Engineer: The target is Recombination protein U, from bacteria: MKPITHTELVELGYKWCLKRCGVAFKELKTTNKEIPDVIGFRSCNYTFLLEAKVSRSDFMVDKKKSFREQPEKGMGDFRFYITPKGLLTKEELPFKWGLIEVDSYNRMKTVYNPFGTGNIYSRWNKNEKNTEAESRIMYSVLRRLQEQKVIDTIYS

The starting design, a 68-residue minibinder, is: MKELELKLIILLKIYDMLNKIFEKLKSKVPSSGDGDEDAEEIFKILEKIERKVHKQIQKIRDKLREKQ

Predicted structure:
């Protein structure tokens, strides 16, 4: 059985986000300090942020990043780690982070969700976040579409 | 030492009480969002307290792990 890779987790997290968001982006580089593995945008300006971790050392490094130590500087109303099954426990997660586990058959299960039940996500449980950083992501995407001369497809 | 373990038990109880307070207050606020500004301020204060309690819980868990 081959260990699941970071890239494979990101692809699964992308699919997970698209079931809950109208748009999502994988590892999109912008001028922001944070580069989410996956970020999804839902109506009412709700965002989902996923971080794929394949090892405990990756998780420990992530916890020390500035936008994790000062969580209001991070992106995402609803934040999740996505990991192979058994890598993390809910007791070691940072405040207001959920956990998605991926089993040996690549099936995803949300094993801890501090933000709501099922498809219902509470505005009261969301994280304080860096809205300017999220706006820069959306501008960067739209600017790239404008430069590629495909943005006019939104008018069809 | 039992002092760290007792402190952890107390903090976990405080954390549970904070979560119960959150749930009770959410049930009293209209879902329509009317009057949300005052409720939002109270929730921000409670969230700051809850985050601090959570951080202390994590520090104690790390210390207990190091002593093994």
């Amino acid at each position: 059985m081959k260990p699941i890779t970071h890239t494979e987790l990101v692809e699964l997290g992308y699919k997970w986000c698209l079931k809950r968001c109208g748009v999502a982006f994988k590892e999109l580089k912008t001028t922001n300090k944070e580069i989410p593995d996956v970020i999804g945008f839902r109506s009412c300006n709700y965002t989902f942020l996923l971080e794929a971790k394949v090892s405990r050392s990756d998780f420990m490094v992530d916890k020390k990043k500035s936008f994790r130590e000062q969580p209001e500087k991070g992106m995402g109303d609803f934040r999740f780690y996505i990991t192979p099954k058994g890598l993390l426990t809910k007791e070691e997660l940072p405040f207001k982070w959920g956990l998605i586990e991926v089993d040996s058959y690549n099936r995803m299960k949300t094993v801890y969700n501090p933000f709501g039940t099922g498809n219902i996500y509470s505005r009261w449980n969301k994280n304080e976040k860096n809205t300017e950083a999220e706006s820069r992501i959306m501008y960067s995407v739209l600017r790239r579409l404008q430069e590629q001369k495909v943005i006019d497809t939104i008018y069809s | 030492m039992k002092e760290l373990e007792l402190k952890l038990i107390i903090l976990l109880k405080i954390y549970d009480m904070l979560n119960k307070i959150f749930e009770k207050l959410k049930s009293k606020v209209p879902s329509s969002g009317d009057g949300d500004e005052d409720a939002e301020e109270i929730f921000k204060i409670l969230e700051k307290i809850e985050r601090k309690v959570h951080k202390q819980i994590q520090k104690i868990r790390d210390k207990l792990r190091e002593k093994q």

Where does it sit?

Analyst: Its two helices lie across a mostly loop-built surface of the target, from Glu91 past Phe95 and Lys96 to Arg123, Trp124 and Asn125. Every structure and binding effect here is computed, not measured. Substitutions are always in the binder, and the residues they touch are the target's. Each candidate is compared with the incumbent, the best design so far.

Engineer: Take Lys26 to Trp, Ala39 to Tyr and Glu47 to Asp. Lys26 touches Trp124 and Asn125, Ala39 has no steady partner, and Glu47 meets Phe95 and forms a salt bridge with Lys96. Is affinity expected to increase?

Analyst: No, a decrease is expected. The candidate has no reliable pose, so contacts cannot say why.

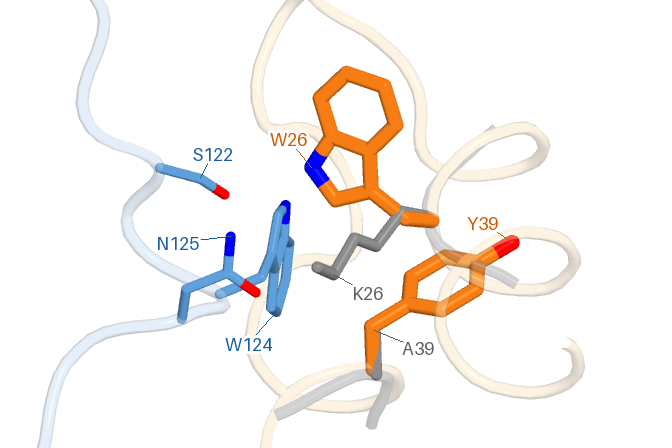
Lys26 to Trp and Ala39 to Tyr, overlaid on the earlier pose near Trp124 and Asn125, with old side chains gray, new ones orange and target residues blue. Only one of the repeated predictions is pictured each time, with dashes for its possible hydrogen bonds; the text counts only contacts that most of the models share.

Engineer: Is Ala39 to Tyr with Glu47 to Val, at those same sites, predicted to be an improvement?

Analyst: No, roughly equal, so the incumbent stays. Tyr39 grazes Trp124, and Val47 keeps Phe95 without the salt bridge. The pose shifts, and new packing by binder Phe22 may compensate.

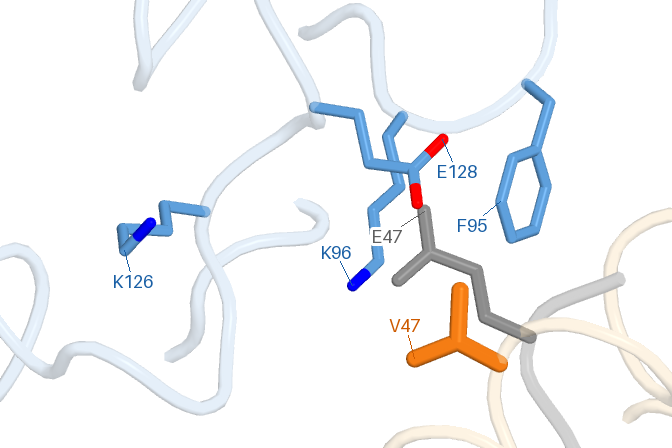
Glu47 to Val, with target Phe95 and Lys96.

Engineer: Asn19 and Phe22, on the first helix, lack steady contacts, while Arg51, on the second, rests against Pro71 and Phe95. What happens with Asn19 to Tyr, Phe22 to Asn and Arg51 to Lys?

Analyst: Predicted binding improves, and all three carry forward. In a shifted pose, Tyr19 lies against Tyr112 and hydrogen-bonds to the Asn113 backbone, Asn22 brushes Asn125, and Lys51 keeps Phe95. Tyr19 plausibly adds an anchor, though its effect is not isolated.

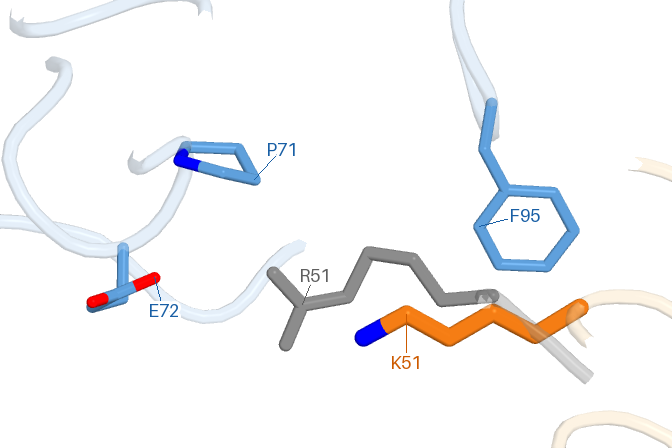
Arg51 to Lys, with target Pro71 and Phe95.

Engineer: Lys26 now hydrogen-bonds to Asn125 and the Phe115 backbone, and Ile42 has no steady partner. Would Lys26 to Phe with Ile42 to Leu help or hurt?

Analyst: Help, by prediction, and both are kept. Phe26 settles against Gly116, Thr117, Ile120, Tyr121 and Ser122, while Leu42 stays off the target. Covering that loop with a ring may outweigh the lost hydrogen bonds.

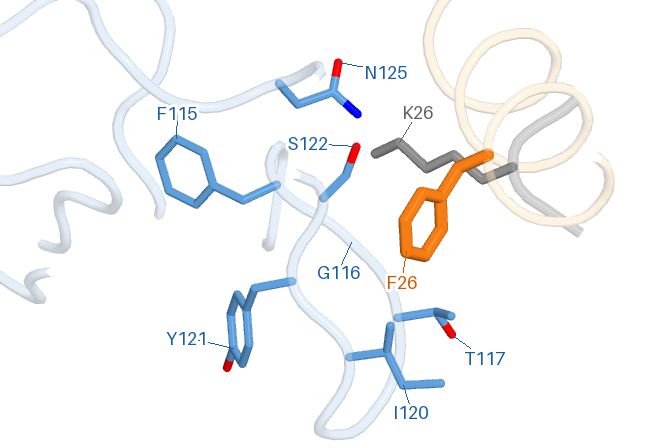
Lys26 to Phe, with the target loop from Phe115 to Asn125.

Engineer: Lys51 contacts Phe95, and Gln58 hydrogen-bonds to the Glu91 backbone. Report the expected outcome of Lys51 to Ile with Gln58 to Tyr.

Analyst: Likely much impaired, with no dependable pose. Both remove flexible polar side chains, but either could be responsible.

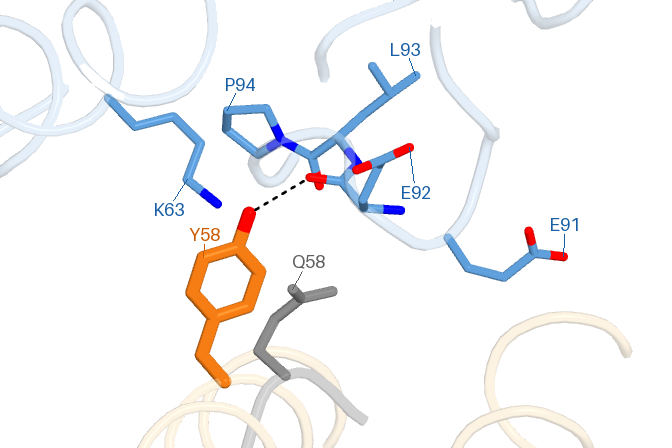
Gln58 to Tyr, with target Lys63 and Glu91 through Pro94.

Engineer: Tyr19 holds Tyr112 and Asn113, Phe26 covers its loop, and Phe43 meets Trp124 and Asn125. Would Tyr19 to His, Phe26 to Tyr and Phe43 to Trp be worth keeping?

Analyst: No, predicted binding declines. Trp43 adds hydrogen bonds, but His19 reaches only Pro114, and Tyr26 keeps just Ile120 and Ser122. The lost packing probably costs more than those bonds return.

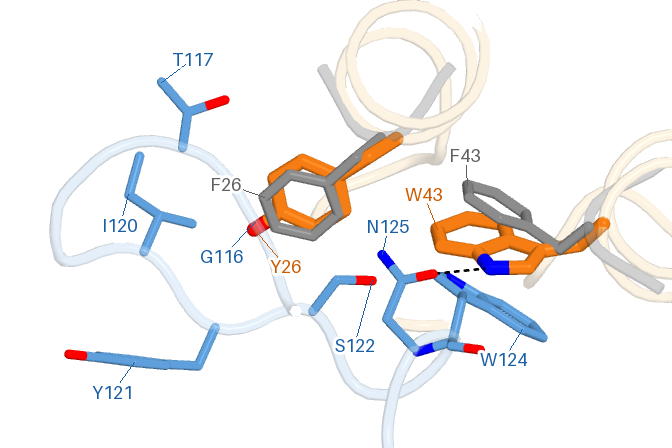
Phe26 to Tyr and Phe43 to Trp, with target Ile120, Ser122, Trp124 and Asn125.

Engineer: Tyr15 skims Phe95 and Tyr112, Tyr19 holds Tyr112, and Glu47 pairs with Lys96. Should Tyr15 to Asn, Tyr19 to Lys and Glu47 to Pro raise affinity?

Analyst: No, a large decrease is expected, and no trustworthy pose emerges. Two rings disappear, and proline, lacking a backbone NH, probably disrupts the second helix.

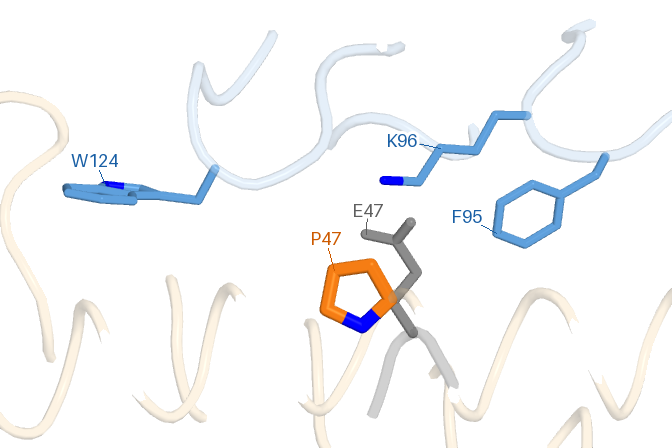
Glu47 to Pro, with target Phe95 and Lys96.

Engineer: Val29 and Phe43 lean on Trp124, and Gly33, in the binder's loop, grazes it and Arg123. Do Val29 to Phe, Gly33 to Trp and Phe43 to Val improve on the incumbent?

Analyst: No, the prediction is a long step backward. Phe29 loses contact, Trp33 only brushes Trp124, and Val43 keeps Trp124 but loses Asn125. The original shapes seem to fit around the target's tryptophan better.

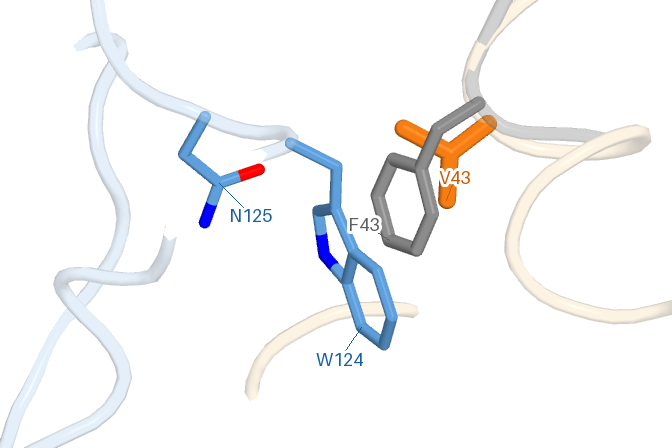
Phe43 to Val, with target Trp124 and Asn125.

Engineer: Gly33 sits by Arg123, Glu47 pairs with Lys96, and Arg61 touches Glu92. What happens with Gly33 to Pro, Glu47 to Asp and Arg61 to Thr?

Analyst: Predicted binding gets much weaker, without a credible pose. Proline may constrain the loop. Aspartate also favors helices less than glutamate, and both Asp47 candidates lose their pose, although each carries other substitutions.

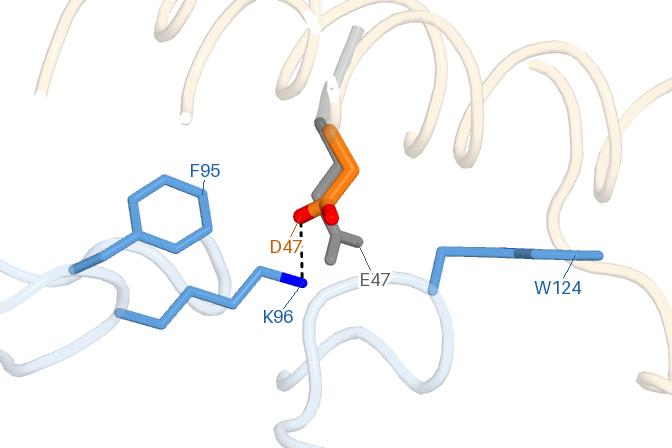
Glu47 to Asp, with target Phe95 and Lys96.

Engineer: Glu40 rests on Trp124, and Arg61 on Glu92. Would Glu40 to Asp with Arg61 to Leu help or hurt?

Analyst: They are predicted to help, and both join the incumbent. Asp40 forms a salt bridge with Arg123 and a hydrogen bond to Trp124, Leu61 lies against Glu91, and binder Phe26 gains Trp124. The shorter acid seems to place its charge better.

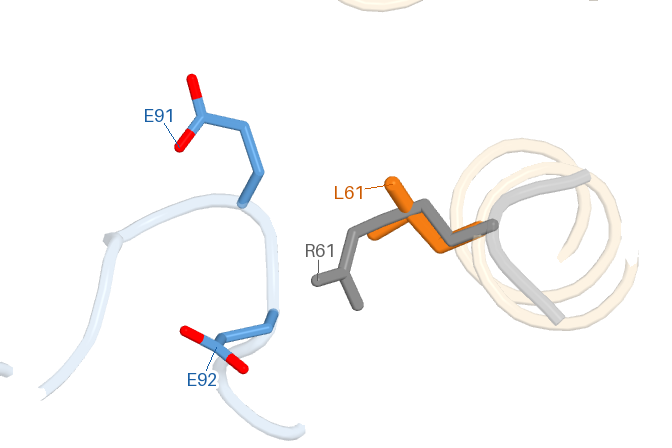
Arg61 to Leu, with target Glu91 and Glu92.

Engineer: Leu12 contacts Glu91, Tyr15 skims Phe95 and Tyr112, and Pro30, in the loop, has no steady partner. Report the expected outcome of Leu12 to Lys, Tyr15 to Phe and Pro30 to Glu.

Analyst: Likely improved, and all are carried forward. Lys12 stays on Glu91, Phe15 grazes Tyr112, and Glu30 grazes Asn119 and Trp124. A positive charge may suit Glu91, but no salt bridge appears, and the contacts explain little.

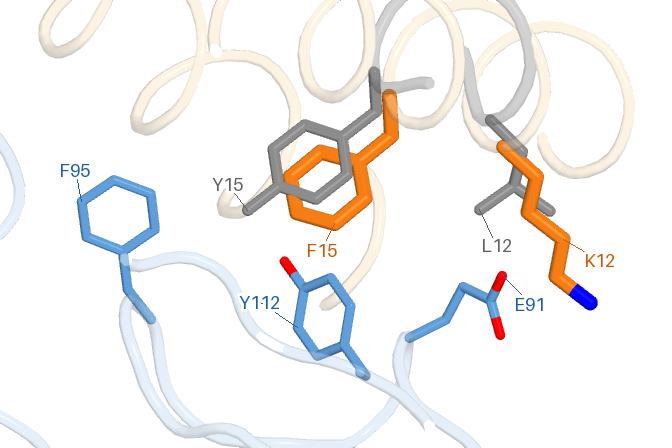
Leu12 to Lys and Tyr15 to Phe, with target Glu91, Phe95 and Tyr112.

Engineer: Phe43 sits on Trp124, and Lys51 on Phe95. Would Phe43 to Tyr with Lys51 to Leu be worth adopting?

Analyst: No, computed binding declines sharply. Both keep their partners and Tyr43 adds Asn125, but binder Phe26 and Ala39 lose Trp124, and Gly33 loses its backbone hydrogen bond to Arg123. The extra hydroxyl may unsettle that cluster, though Leu51 could also be responsible.

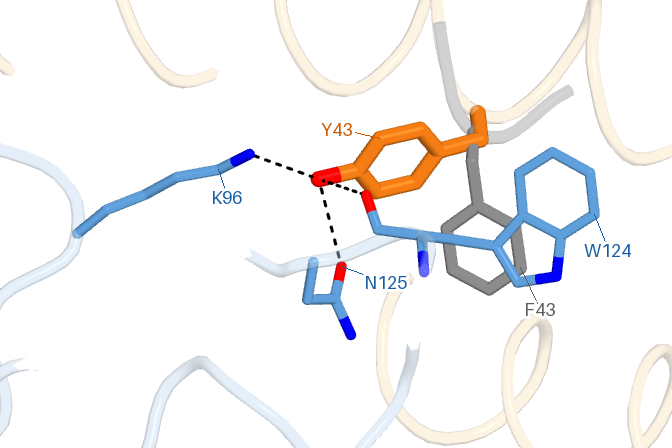
Phe43 to Tyr, with target Trp124 and Asn125.

Engineer: Phe26 now spans Asn119, Ser122 and Trp124. Ile57 brushes Glu91, and Gln58 bonds to its backbone. Are Phe26 to Met, Ile57 to Thr and Gln58 to Asn expected to increase affinity?

Analyst: No, a decrease is expected. Met26 touches only Gly116 and Ser122. Thr57 meets Glu91, but Asn58 loses the hydrogen bond, probably because it is too short.

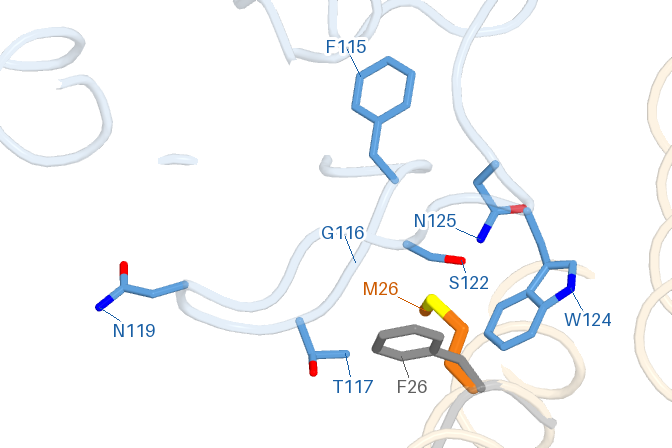
Phe26 to Met, with target Gly116, Asn119, Ser122 and Trp124.

Engineer: Glu23 lies against Thr117, and Glu50 against Phe95. Is Glu23 to Asp with Glu50 to Met a predicted improvement?

Analyst: No, a step backward. Met50 keeps Phe95, but the shorter Asp23 hardly reaches Thr117. Binder Gly33 and Asp34 also let go of Arg123, which may account for the decline.

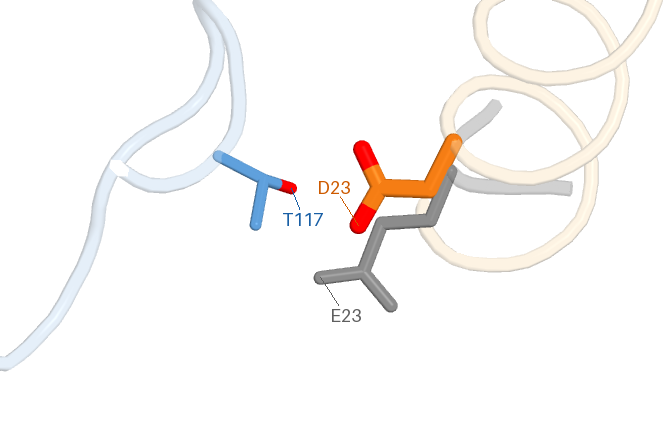
Glu23 to Asp, with target Thr117.

Engineer: Leu61 now touches Glu92, while Asp62 and Glu66 have no steady partners. What happens with Leu61 to Arg, Asp62 to Ala and Glu66 to Ala?

Analyst: Modelled binding gets weaker. Arg61 touches Glu92 without a salt bridge, the alanines stay off the target, and binder Arg65 loses Met60. Removing two acids and adding a base may be unfavorable near target Lys63.

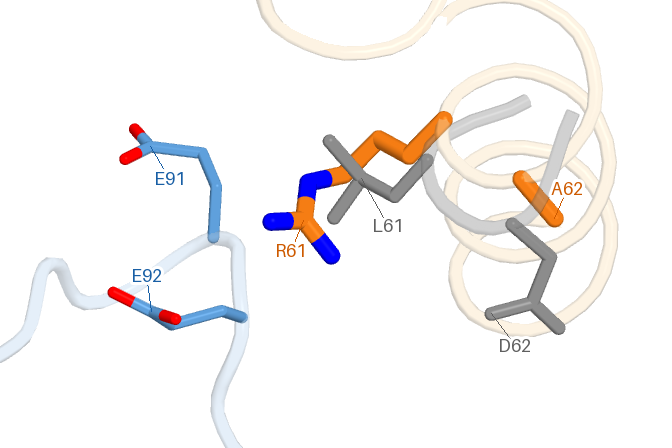
Leu61 to Arg and Asp62 to Ala, with target Glu91 and Glu92.

Engineer: Phe15 grazes Tyr112, and Leu61 meets Glu92. Would Phe15 to Trp with Leu61 to Met help or hurt?

Analyst: Neither, really, in the prediction, so the incumbent stands. Trp15 reaches Phe95, and Met61 spans Glu91 and Glu92. Both positions seem to tolerate these larger nonpolar side chains.

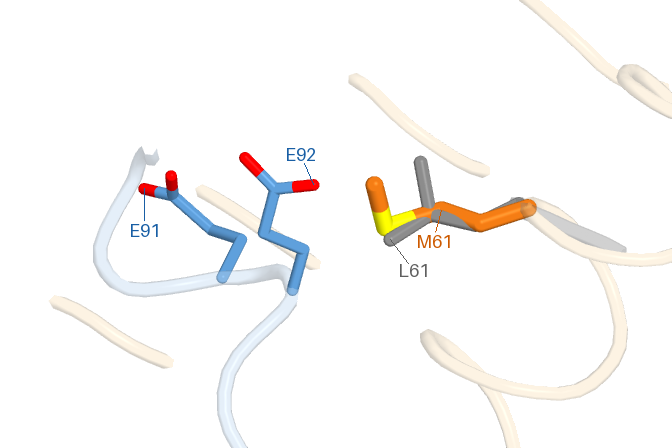
Leu61 to Met, with target Glu91 and Glu92.

Engineer: Glu30 brushes Asn119 and Trp124, Asp34 pairs with Arg123, and Gln58 bonds to Glu91. Report the expected outcome of Glu30 to Val, Asp34 to Glu and Gln58 to Arg.

Analyst: Likely impaired. Val30 and Glu34 make no steady contacts. Arg58 finds Glu92 and the Leu93 backbone but comes close to Lys63. That repulsion and the lost salt bridge probably both count.

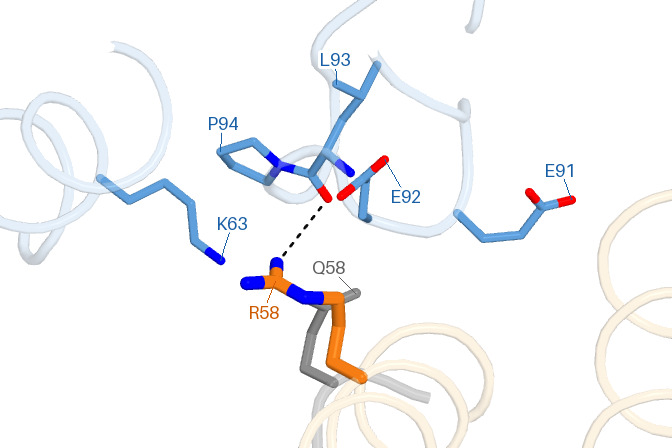
Gln58 to Arg, with target Lys63, Glu92 and Leu93.

Engineer: Phe26 covers Asn119, Ser122 and Trp124, and Glu50 meets Phe95. Would Phe26 to Trp with Glu50 to Leu be worth keeping?

Analyst: No, predicted binding declines. Trp26 contacts Gly116, Ile120, Ser122 and Trp124, and Leu50 keeps Phe95, yet the binder's loop releases Arg123. That also happens with Met50, so the larger ring need not be the cause.

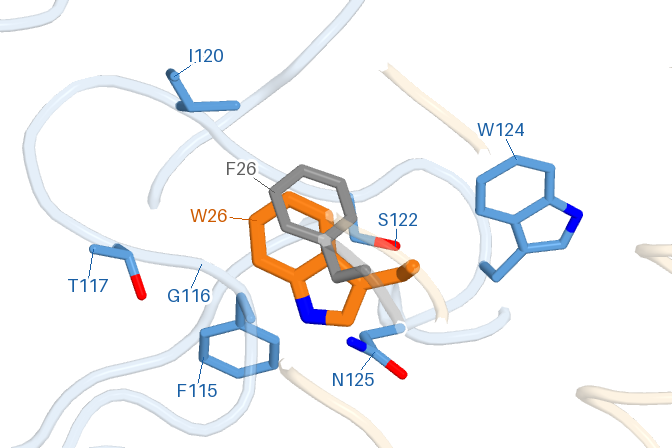
Phe26 to Trp, with target Gly116, Ile120, Ser122 and Trp124.

Engineer: Asn22 hydrogen-bonds to Asn125, and the Gly33 backbone to Arg123. Should Asn22 to Ser with Gly33 to Gln increase affinity?

Analyst: No, a decrease is expected. Ser22 only grazes Asn125, Gln33 has no steady contact, and binder Asp34 loses its salt bridge. Glycine may permit a loop shape that presents both residues to Arg123.

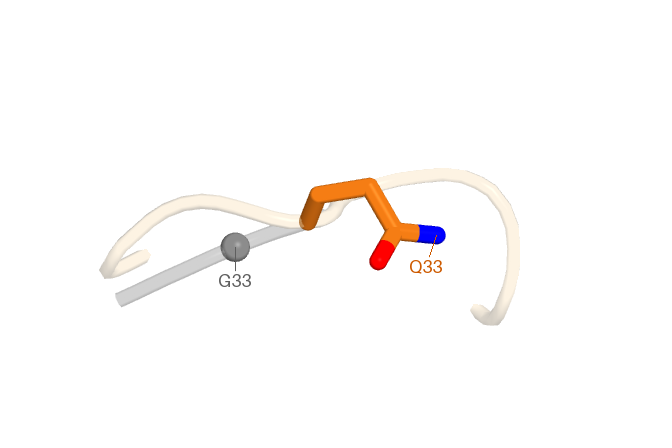
Gly33 to Gln, with no target residue near enough to draw.

Engineer: Which design comes out best?

Analyst: The incumbent that gains Lys12, Phe15 and Glu30, on top of Tyr19, Asn22, Phe26, Asp40, Leu42, Lys51 and Leu61. It has a confidently modelled interface and is predicted to bind far better than the start. Its sequence is: MKELELKLIILKKIFDMLYKINEKLFSKVESSGDGDEDADELFKILEKIEKKVHKQIQKILDKLREKQ

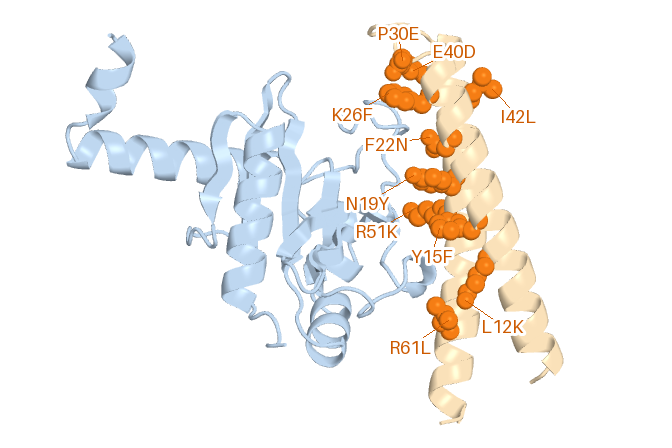
The final complex, with the target pale blue, the binder pale orange and side chains that differ from the start as orange spheres.

Engineer: What does this target want from a binder?

Analyst: The predictions favor phenylalanines at binder positions 26 and 43, with Val29, around target Trp124, and Tyr19 against Tyr112 and Asn113. They favor Gly33 and the short acids Asp34 and Asp40 at Arg123, and Asn22 at Asn125. Binder Glu47, Glu50, Lys51 and His54 surround Phe95, while Gln58 bonds to the Glu91 backbone and a nonpolar residue suits position 61.

They disfavor proline or aspartate at 47, replacing Gly33, nonpolar residues at 50 or 51, and extra positive charge near target Lys63. Since the substitutions come in groups, each of these preferences remains an inference.